# A nanobody against a phage head-tail adapter protein

The target was a phage head-tail adapter protein, or possibly one domain of it. The site was mainly a helical surface with an adjoining loop and strand.

Target sequence: MMSREVLTERLLEAEIALHKLLTGRSTVSLSHGDSAGNNRSYQYSQASIEQLRTYIIELKSQLGLSTGRRRPVGVRL

Starting nanobody: QVQLAESGGGLVQAGGSLRLSCAASGRTDSLDAMGWFRQAPGKERDFVAGISLPFDKDYYADSVKGRFTITRDNYKNTLYLQMDSLKPEDTAVYYCKGWWLNDRTGRIEGVWGQGTLVTVSS

Structure prediction before any mutation:
């Protein structure tokens, strides 16, 4: 299991990568750590932007961060 | 290229405050992020705080949230870390890092400063 410090660093890097793809870069590569501490390189492109968005959602979930937007009324009790 | 120089480290009592500075020089317009890491004796270097430069969005490790604040002076190309409510566990060498996406390789690359020692005594 990655530390929360490592997860937070990965989230910063992943959001930079997403920004670069959304602003016109053809590809970006990120290093991902797994729970055993191994690093793997993953390449993202315009065709795989949704895989990068899914990775960002996973990182936020592991950090206990909101993965969706706040609803105006949907979660008021 | 980009060069980073940290300053502001020192000895402080627990509960005290320090402000670290990281002056960036060279091709600073290529940076996509800047941040702070720390390395305590016998431990690996850990992320402390970072800022995404295009979006001006802050990221903090859980261990420092609410106590540390990262800020940037765009005019001076200087990154700051305000450290309040310091604990002995915060004792470490603090390193500034700059990141960018390398346009040729598509990979994120970085550069480190030399480090500044922070010692928090009980």
């Amino acid at each position: 299991m990655m530390s929360r410090e490592v997860l937070t660093e990965r989230l910063l890097e992943a959001e930079i990568a997403l920004h670069k793809l959304l602003t016109g870069r053809s590809t970006v590569s990120l290093s991902h750590g797994d729970s055993a501490g191994n690093n793997r390189s993953y390449q993202y492109s315009q065709a795989s932007i949704e895989q990068l968005r899914t990775y960002i959602i996973e990182l936020k979930s592991q950090l206990g961060l909101s993965t969706g937007r706040r609803r105006p009324v949907g979660v008021r009790l | 290229q980009v060069q980073l120089a940290e300053s502001g480290g020192g000895l402080v009592q627990a509960g005290g405050s320090l402000r670290l500075s990281c002056a960036a020089s060279g091709r600073t317009d290529s940076l996509d992020a800047m941040g702070w890491f720390r390395q305590a004796p016998g431990k690996e270097r850990d992320f402390v705080a970072g800022i995404s430069l295009p979006f001006d969005k802050d990221y903090y490790a859980d261990s420092v949230k609410g106590r540390f604040t990262i800020t940037r002076d765009n005019y001076k190309n200087t990154l700051y870390l305000q450290m309040d409510s310091l604990k002995p566990e915060d004792t470490a060498v603090y390193y500034c890092k700059g990141w960018w996406l390398n346009d040729r390789t598509g990979r994120i690359e970085g550069v480190w400063g030399q480090g500044t020692l922070v010692t928090v005594s009980s």

Every structure and binding effect here was computed, and none was measured. Numbering runs sequentially along each chain, without an antibody scheme. Mutations are always in the binder, and the parent is the best design so far.

## CDR3 and CDR2 along the helix

With tryptophan 99 to tyrosine, the binder likely ranked above its parent. Both rings lay against target Leu12 and Glu13, but tyrosine also packed on Glu9 and hydrogen-bonded to it instead of Glu13. Its hydroxyl may have suited this acidic patch better. Tyr99 was carried forward.

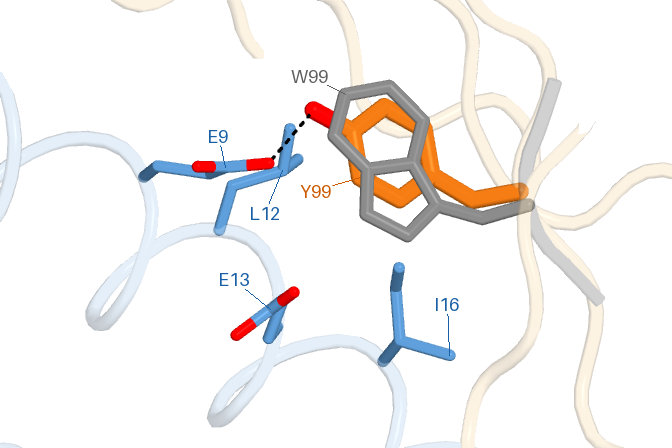
Tryptophan 99 to tyrosine near target Glu9, Leu12, Glu13 and Ile16, with the old side chain gray, the new orange and target residues blue. Here and below, any dashes link polar atoms that lie close in one sampled model; a bond that most other predictions lack is treated as absent in the text.

When the binder took on glycine 50 to serine, serine 52 to glycine and phenylalanine 55 to isoleucine, predicted engagement was preserved. Ser50 packed on target Leu12, while Gly52 and binder Tyr59 lost touch with it. Ile55 kept target His19 and added Glu15. These trades may have cancelled, and the parent stayed.

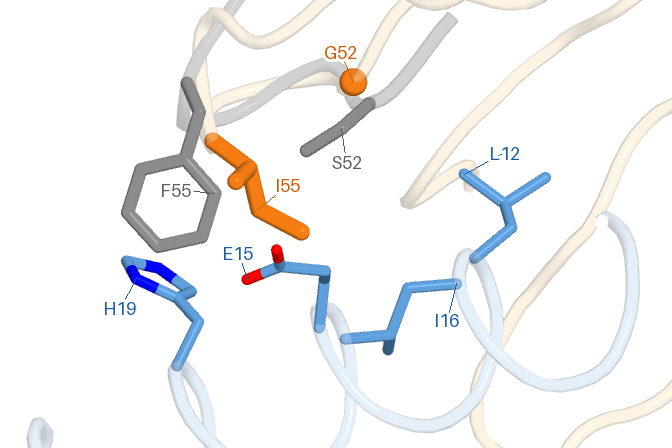
Phenylalanine 55 to isoleucine and serine 52 to glycine near target Leu12, Glu15, Ile16 and His19.

As a result of serine 52 to isoleucine, predicted affinity was neither gained nor lost. Serine had only grazed target Leu12, whereas isoleucine packed on Leu12 and Glu15. The extra contact brought no clear benefit and was not kept.

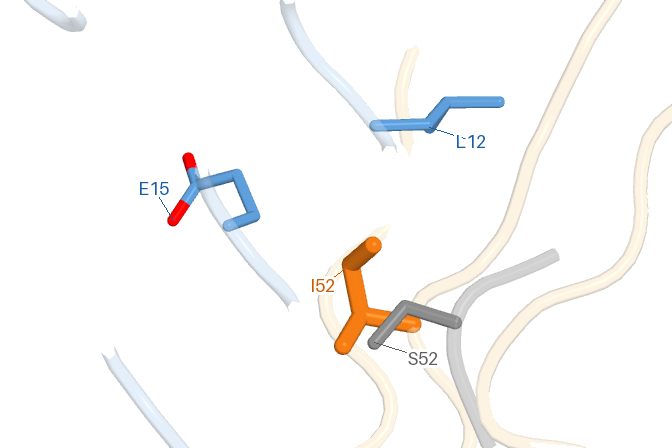
Serine 52 to isoleucine near target Leu12 and Glu15.

## CDR3 at the loop and strand

With aspartate 103 to proline and glycine 106 to threonine, the binder likely outranked the parent. Proline gave up a salt bridge to target Arg25. Threonine kept the backbone hydrogen bond to Ser29, added another bond to it and packed on Thr27, while binder Ile108 gained Ala17 and Val28. Proline may have stiffened the loop, but neither mutation was isolated. Both were carried forward.

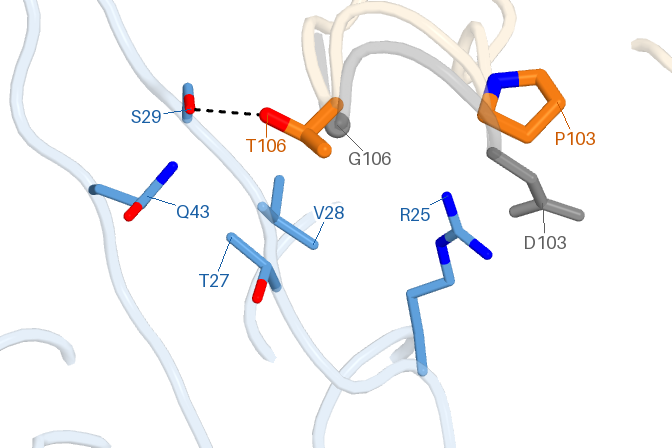
Glycine 106 to threonine and aspartate 103 to proline near target Arg25, Thr27, Val28 and Ser29.

Leucine 101 to tryptophan, asparagine 102 to tryptophan and proline 103 to glutamine left predicted engagement about the same. Trp101 covered target Lys20, Arg25 and Val28, as leucine had, and neither Trp102 nor Gln103 found a lasting partner. The added bulk reached nothing new, and the parent stayed.

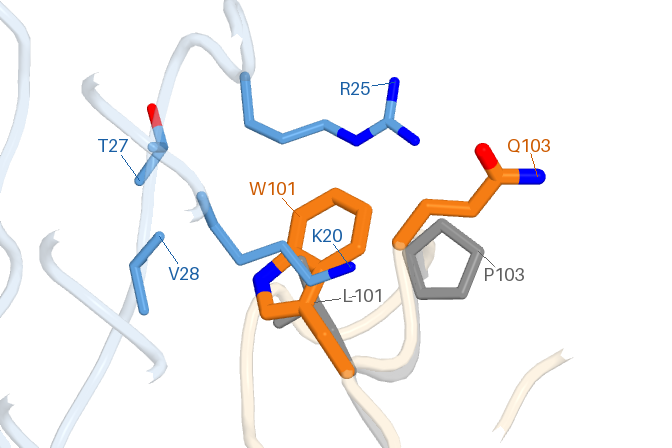
Leucine 101 to tryptophan and proline 103 to glutamine near target Lys20, Arg25, Thr27 and Val28.

## The helix face and its charges

Alanine 33 to serine cost predicted affinity and was dropped. Both residues sat against target Leu12 and Ile16, where a hydroxyl may have been mildly unwelcome. Binder Phe47 also lost target Glu9, although Phe55 gained Glu15 and Leu18.

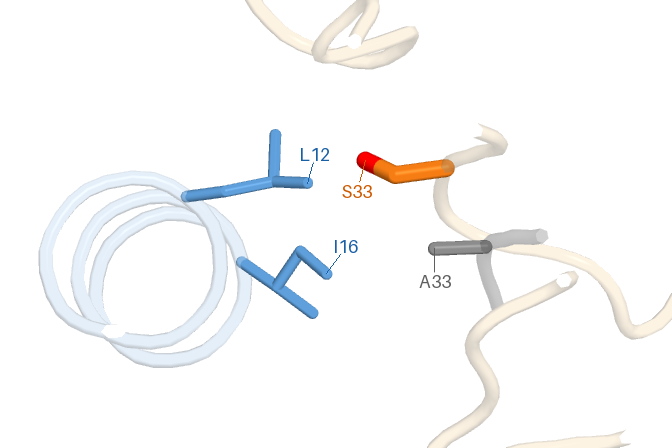
Alanine 33 to serine near target Leu12 and Ile16.

With lysine 57 to asparagine and tyrosine 99 to arginine, the binder likely ranked far below the parent. Asn57 replaced the salt bridge to target Glu15 with a hydrogen bond and packing. Arg99 formed salt bridges to Glu9 and Glu13 but no longer covered Leu12. Matching those charges apparently could not offset the losses, though the blame could not be divided.

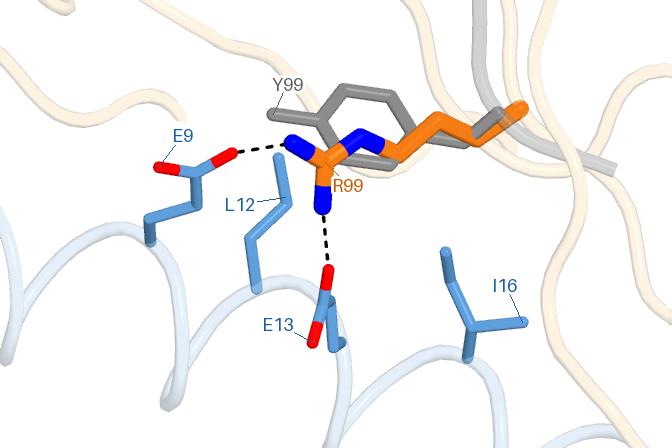
Tyrosine 99 to arginine near target Glu9, Leu12, Glu13 and Ile16.

When the binder took on aspartate 32 to tryptophan, predicted engagement was severely impaired. Aspartate had packed on target Ile16 and Lys20 and formed a salt bridge to the lysine. The variant could not be placed reliably, so lost charge and excess bulk were both plausible causes.

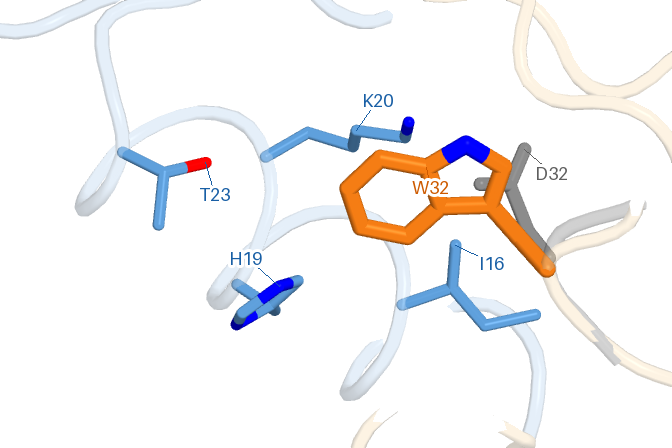
Aspartate 32 to tryptophan, overlaid on the parent's pose, near target Ile16, His19, Lys20 and Thr23.

As a result of aspartate 32 to serine, phenylalanine 55 to tyrosine and lysine 97 to serine, much predicted affinity was lost. No trustworthy binding mode emerged. Phe55 had rested on target His19, but the likelier trouble was removing two salt bridges, from Asp32 to target Lys20 and from Lys97 to target Glu9.

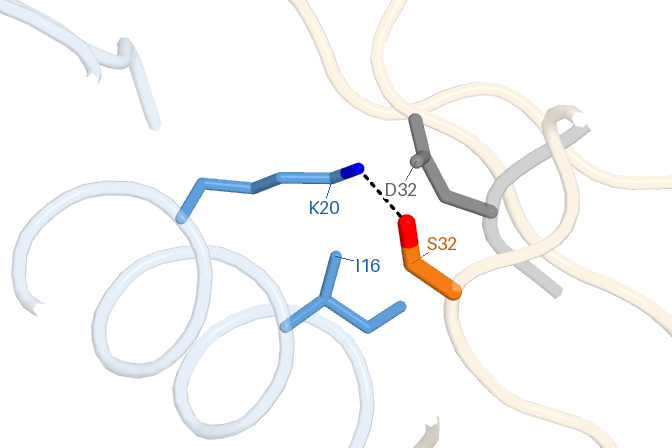
Aspartate 32 to serine near target Ile16 and Lys20.

With alanine 33 to serine and leucine 101 to tyrosine, the binder likely ranked alongside the parent, which stayed. Ser33 still touched target Leu12 and Ile16. Tyr101 kept leucine's partners and added a hydrogen bond to the Thr27 backbone. Since Ser33 alone had been unfavorable, tyrosine may have compensated.

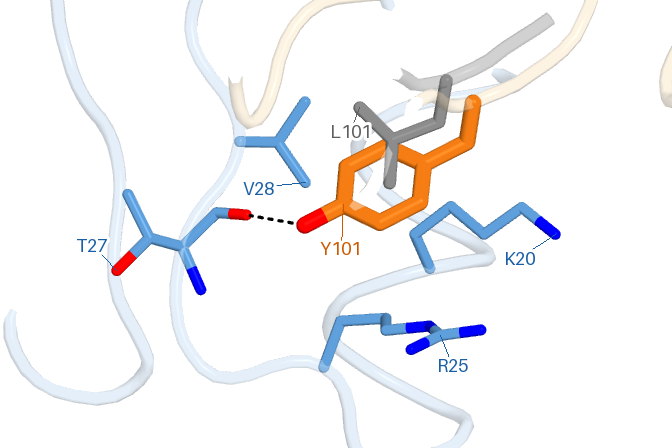
Leucine 101 to tyrosine near target Lys20, Arg25, Thr27 and Val28.

Serine 52 to tryptophan impaired predicted engagement. Where serine had brushed target Leu12, the indole pressed on Leu12, Glu15, Ile16 and His19. Isoleucine had been tolerated here, so tryptophan probably exceeded the available room.

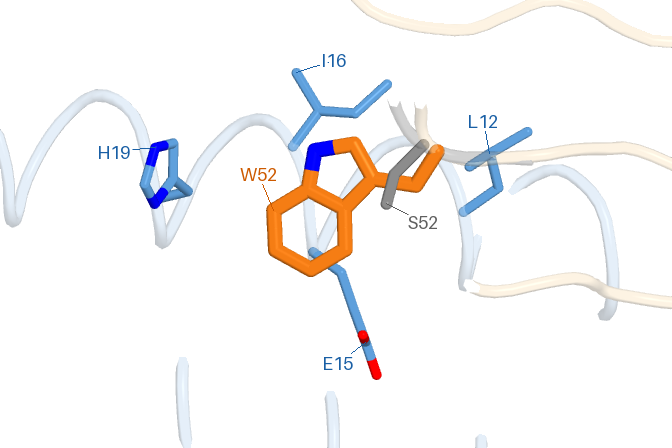
Serine 52 to tryptophan near target Leu12, Glu15, Ile16 and His19.

## The strand edge and the CDR2 flank

Lysine 57 to arginine with threonine 106 to serine lowered predicted affinity. Arg57 kept both the salt bridge to target Glu15 and the like-charge proximity to Lys60. Ser106 held the Ser29 backbone bond but traded threonine's other contacts for hydrogen bonds to Arg25 and Thr27. The contacts did not clearly explain the decline.

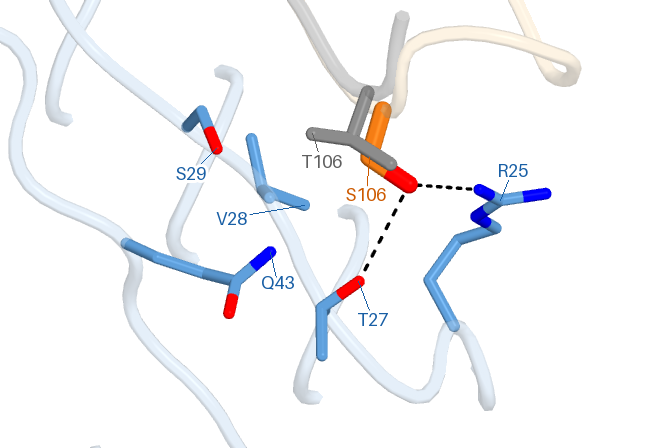
Threonine 106 to serine near target Arg25, Thr27, Val28 and Ser29.

With proline 103 to phenylalanine, the binder likely ranked level with the parent. The ring packed on target Arg25, which proline had only skimmed, while binder Ile108 lost Ala17. Position 103 seemed permissive, and proline stayed.

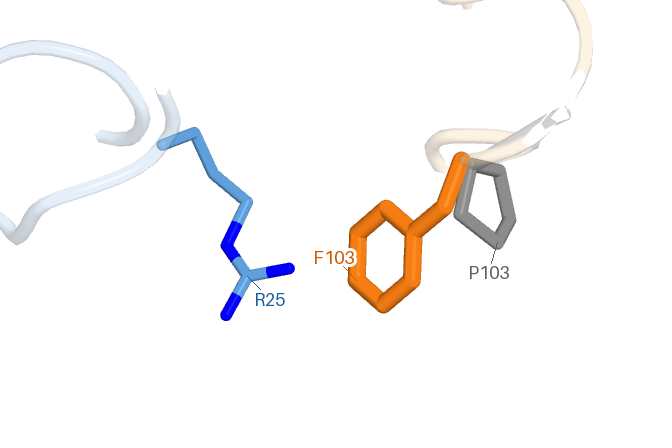
Proline 103 to phenylalanine near target Arg25.

When the binder took on threonine 106 to isoleucine, predicted engagement held steady. Isoleucine packed on target Thr27, Ser29 and Gln43 and kept only the backbone bond to Ser29, while binder Arg107 lost its hydrogen bond to Ser41. The hydroxyl looked dispensable, but the parent stayed.

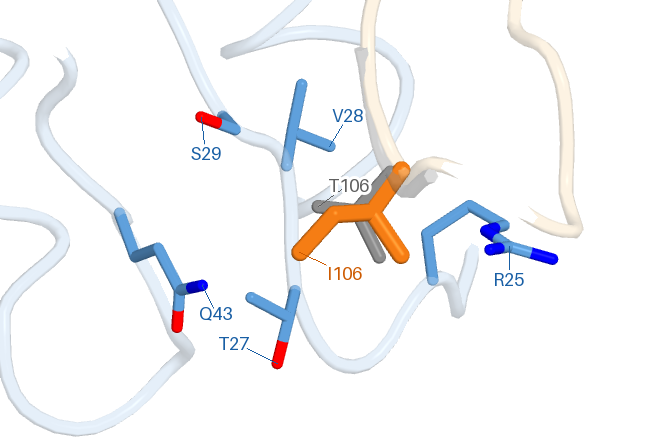
Threonine 106 to isoleucine near target Thr27, Ser29 and Gln43.

Phenylalanine 55 to tyrosine with arginine 107 to histidine neither raised nor lowered predicted affinity. Tyr55 still rested on target His19, and His107 kept the Ser41 hydrogen bond while adding packing on Ser29. Neither was kept, but this tolerance further implicated the lost salt bridges in the earlier Tyr55 design.

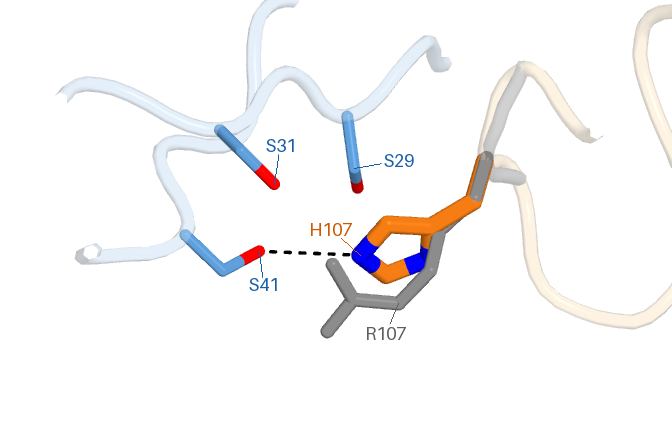
Arginine 107 to histidine near target Ser29, Ser31 and Ser41.

With lysine 57 to phenylalanine and proline 103 to asparagine, the binder likely ranked below the parent. Phe57 abandoned target Glu15 for Arg70 and Pro72, while Asn103 hydrogen-bonded to Arg25. Given the tolerance at 103, the missing salt bridge was the likelier cause.

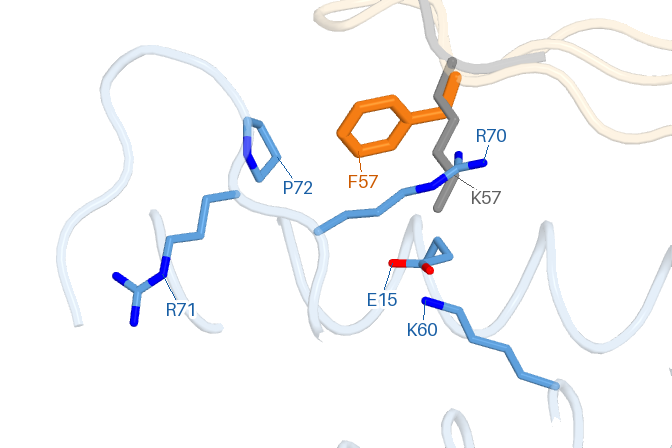
Lysine 57 to phenylalanine near target Glu15, Lys60, Arg70 and Pro72.

## CDR3 and CDR1 between strand and helix

When the binder took on leucine 101 to isoleucine, threonine 106 to glycine and isoleucine 108 to leucine, predicted engagement was enhanced. Ile101 retained only target Lys20, and Gly106 only its Ser29 backbone bond. Leu108 kept Glu13 and Ile16, swapped Ala17 and Val28 for Leu30, and added its own backbone bond to Ser29. Binder Phe47 and Phe55 also gained helix contacts. Better strand pairing may have helped, though no mutation was isolated. All three were carried forward.

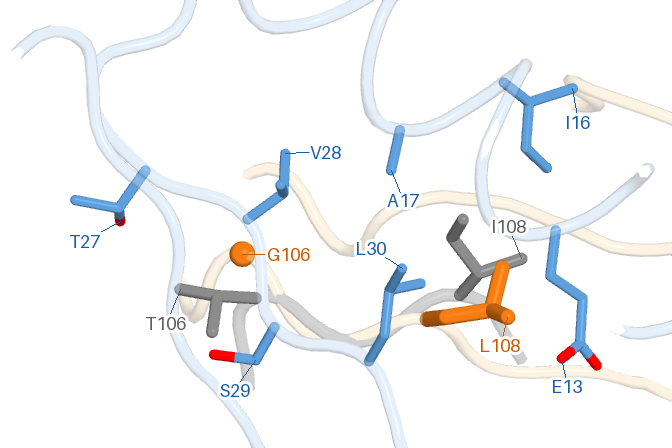
Isoleucine 108 to leucine and threonine 106 to glycine near target Glu13, Ile16, Ser29 and Leu30.

As a result of alanine 33 to asparagine and tyrosine 99 to proline, predicted affinity fell sharply, and the modelled placement became unreliable. Asparagine plausibly crowded target Leu12 and Ile16. Proline removed the aromatic ring that had met Glu9, Leu12 and Glu13, and may have distorted the backbone.

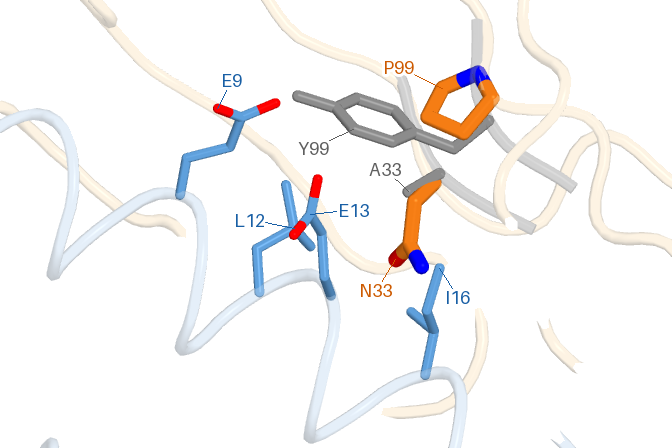
Alanine 33 to asparagine and tyrosine 99 to proline, overlaid on the parent's pose, near target Glu9, Leu12, Glu13 and Ile16.

## What the target wanted

The best design carried Tyr99, Ile101, Pro103 and Leu108, with Gly106 restored. It was predicted to bind far better than the start, with moderate confidence in its interface.

Final nanobody: QVQLAESGGGLVQAGGSLRLSCAASGRTDSLDAMGWFRQAPGKERDFVAGISLPFDKDYYADSVKGRFTITRDNYKNTLYLQMDSLKPEDTAVYYCKGYWINPRTGRLEGVWGQGTLVTVSS

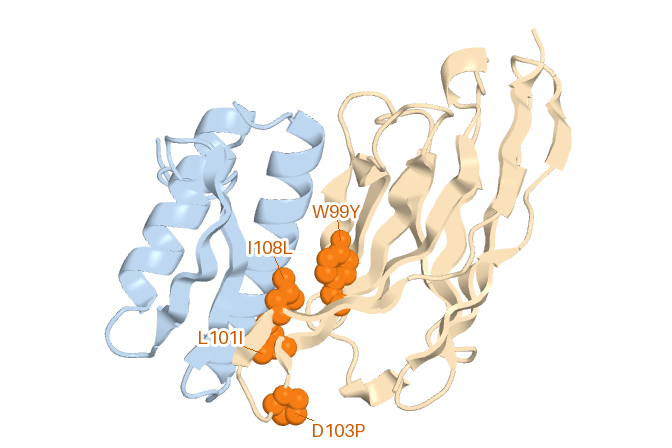
The whole final complex, with the target pale blue, the binder pale orange and side chains differing from the start as orange spheres.

The predictions favored nonpolar cover over target Leu12 and Ile16, with small Ala33 and aromatic Tyr99, whose hydroxyl reached Glu9. Binder Phe47 and Tyr59 also covered Leu12 but were never varied. Around that core, the favored designs kept binder Asp32, Lys57 and Lys97 paired with target Lys20, Glu15 and Glu9, although the lysines were only changed in combinations. At the strand, the best design made backbone bonds to Ser29 from Gly106 and Leu108, whose nonpolar side chain reached Leu30.

Binder positions 55, 101, 103 and 106 appeared fairly tolerant. The predictions argued against tryptophan at 32 or 52, polar residues at 33, and combinations that removed the Tyr99 ring or those salt bridges. Extra contacts alone were a poor guide to predicted binding.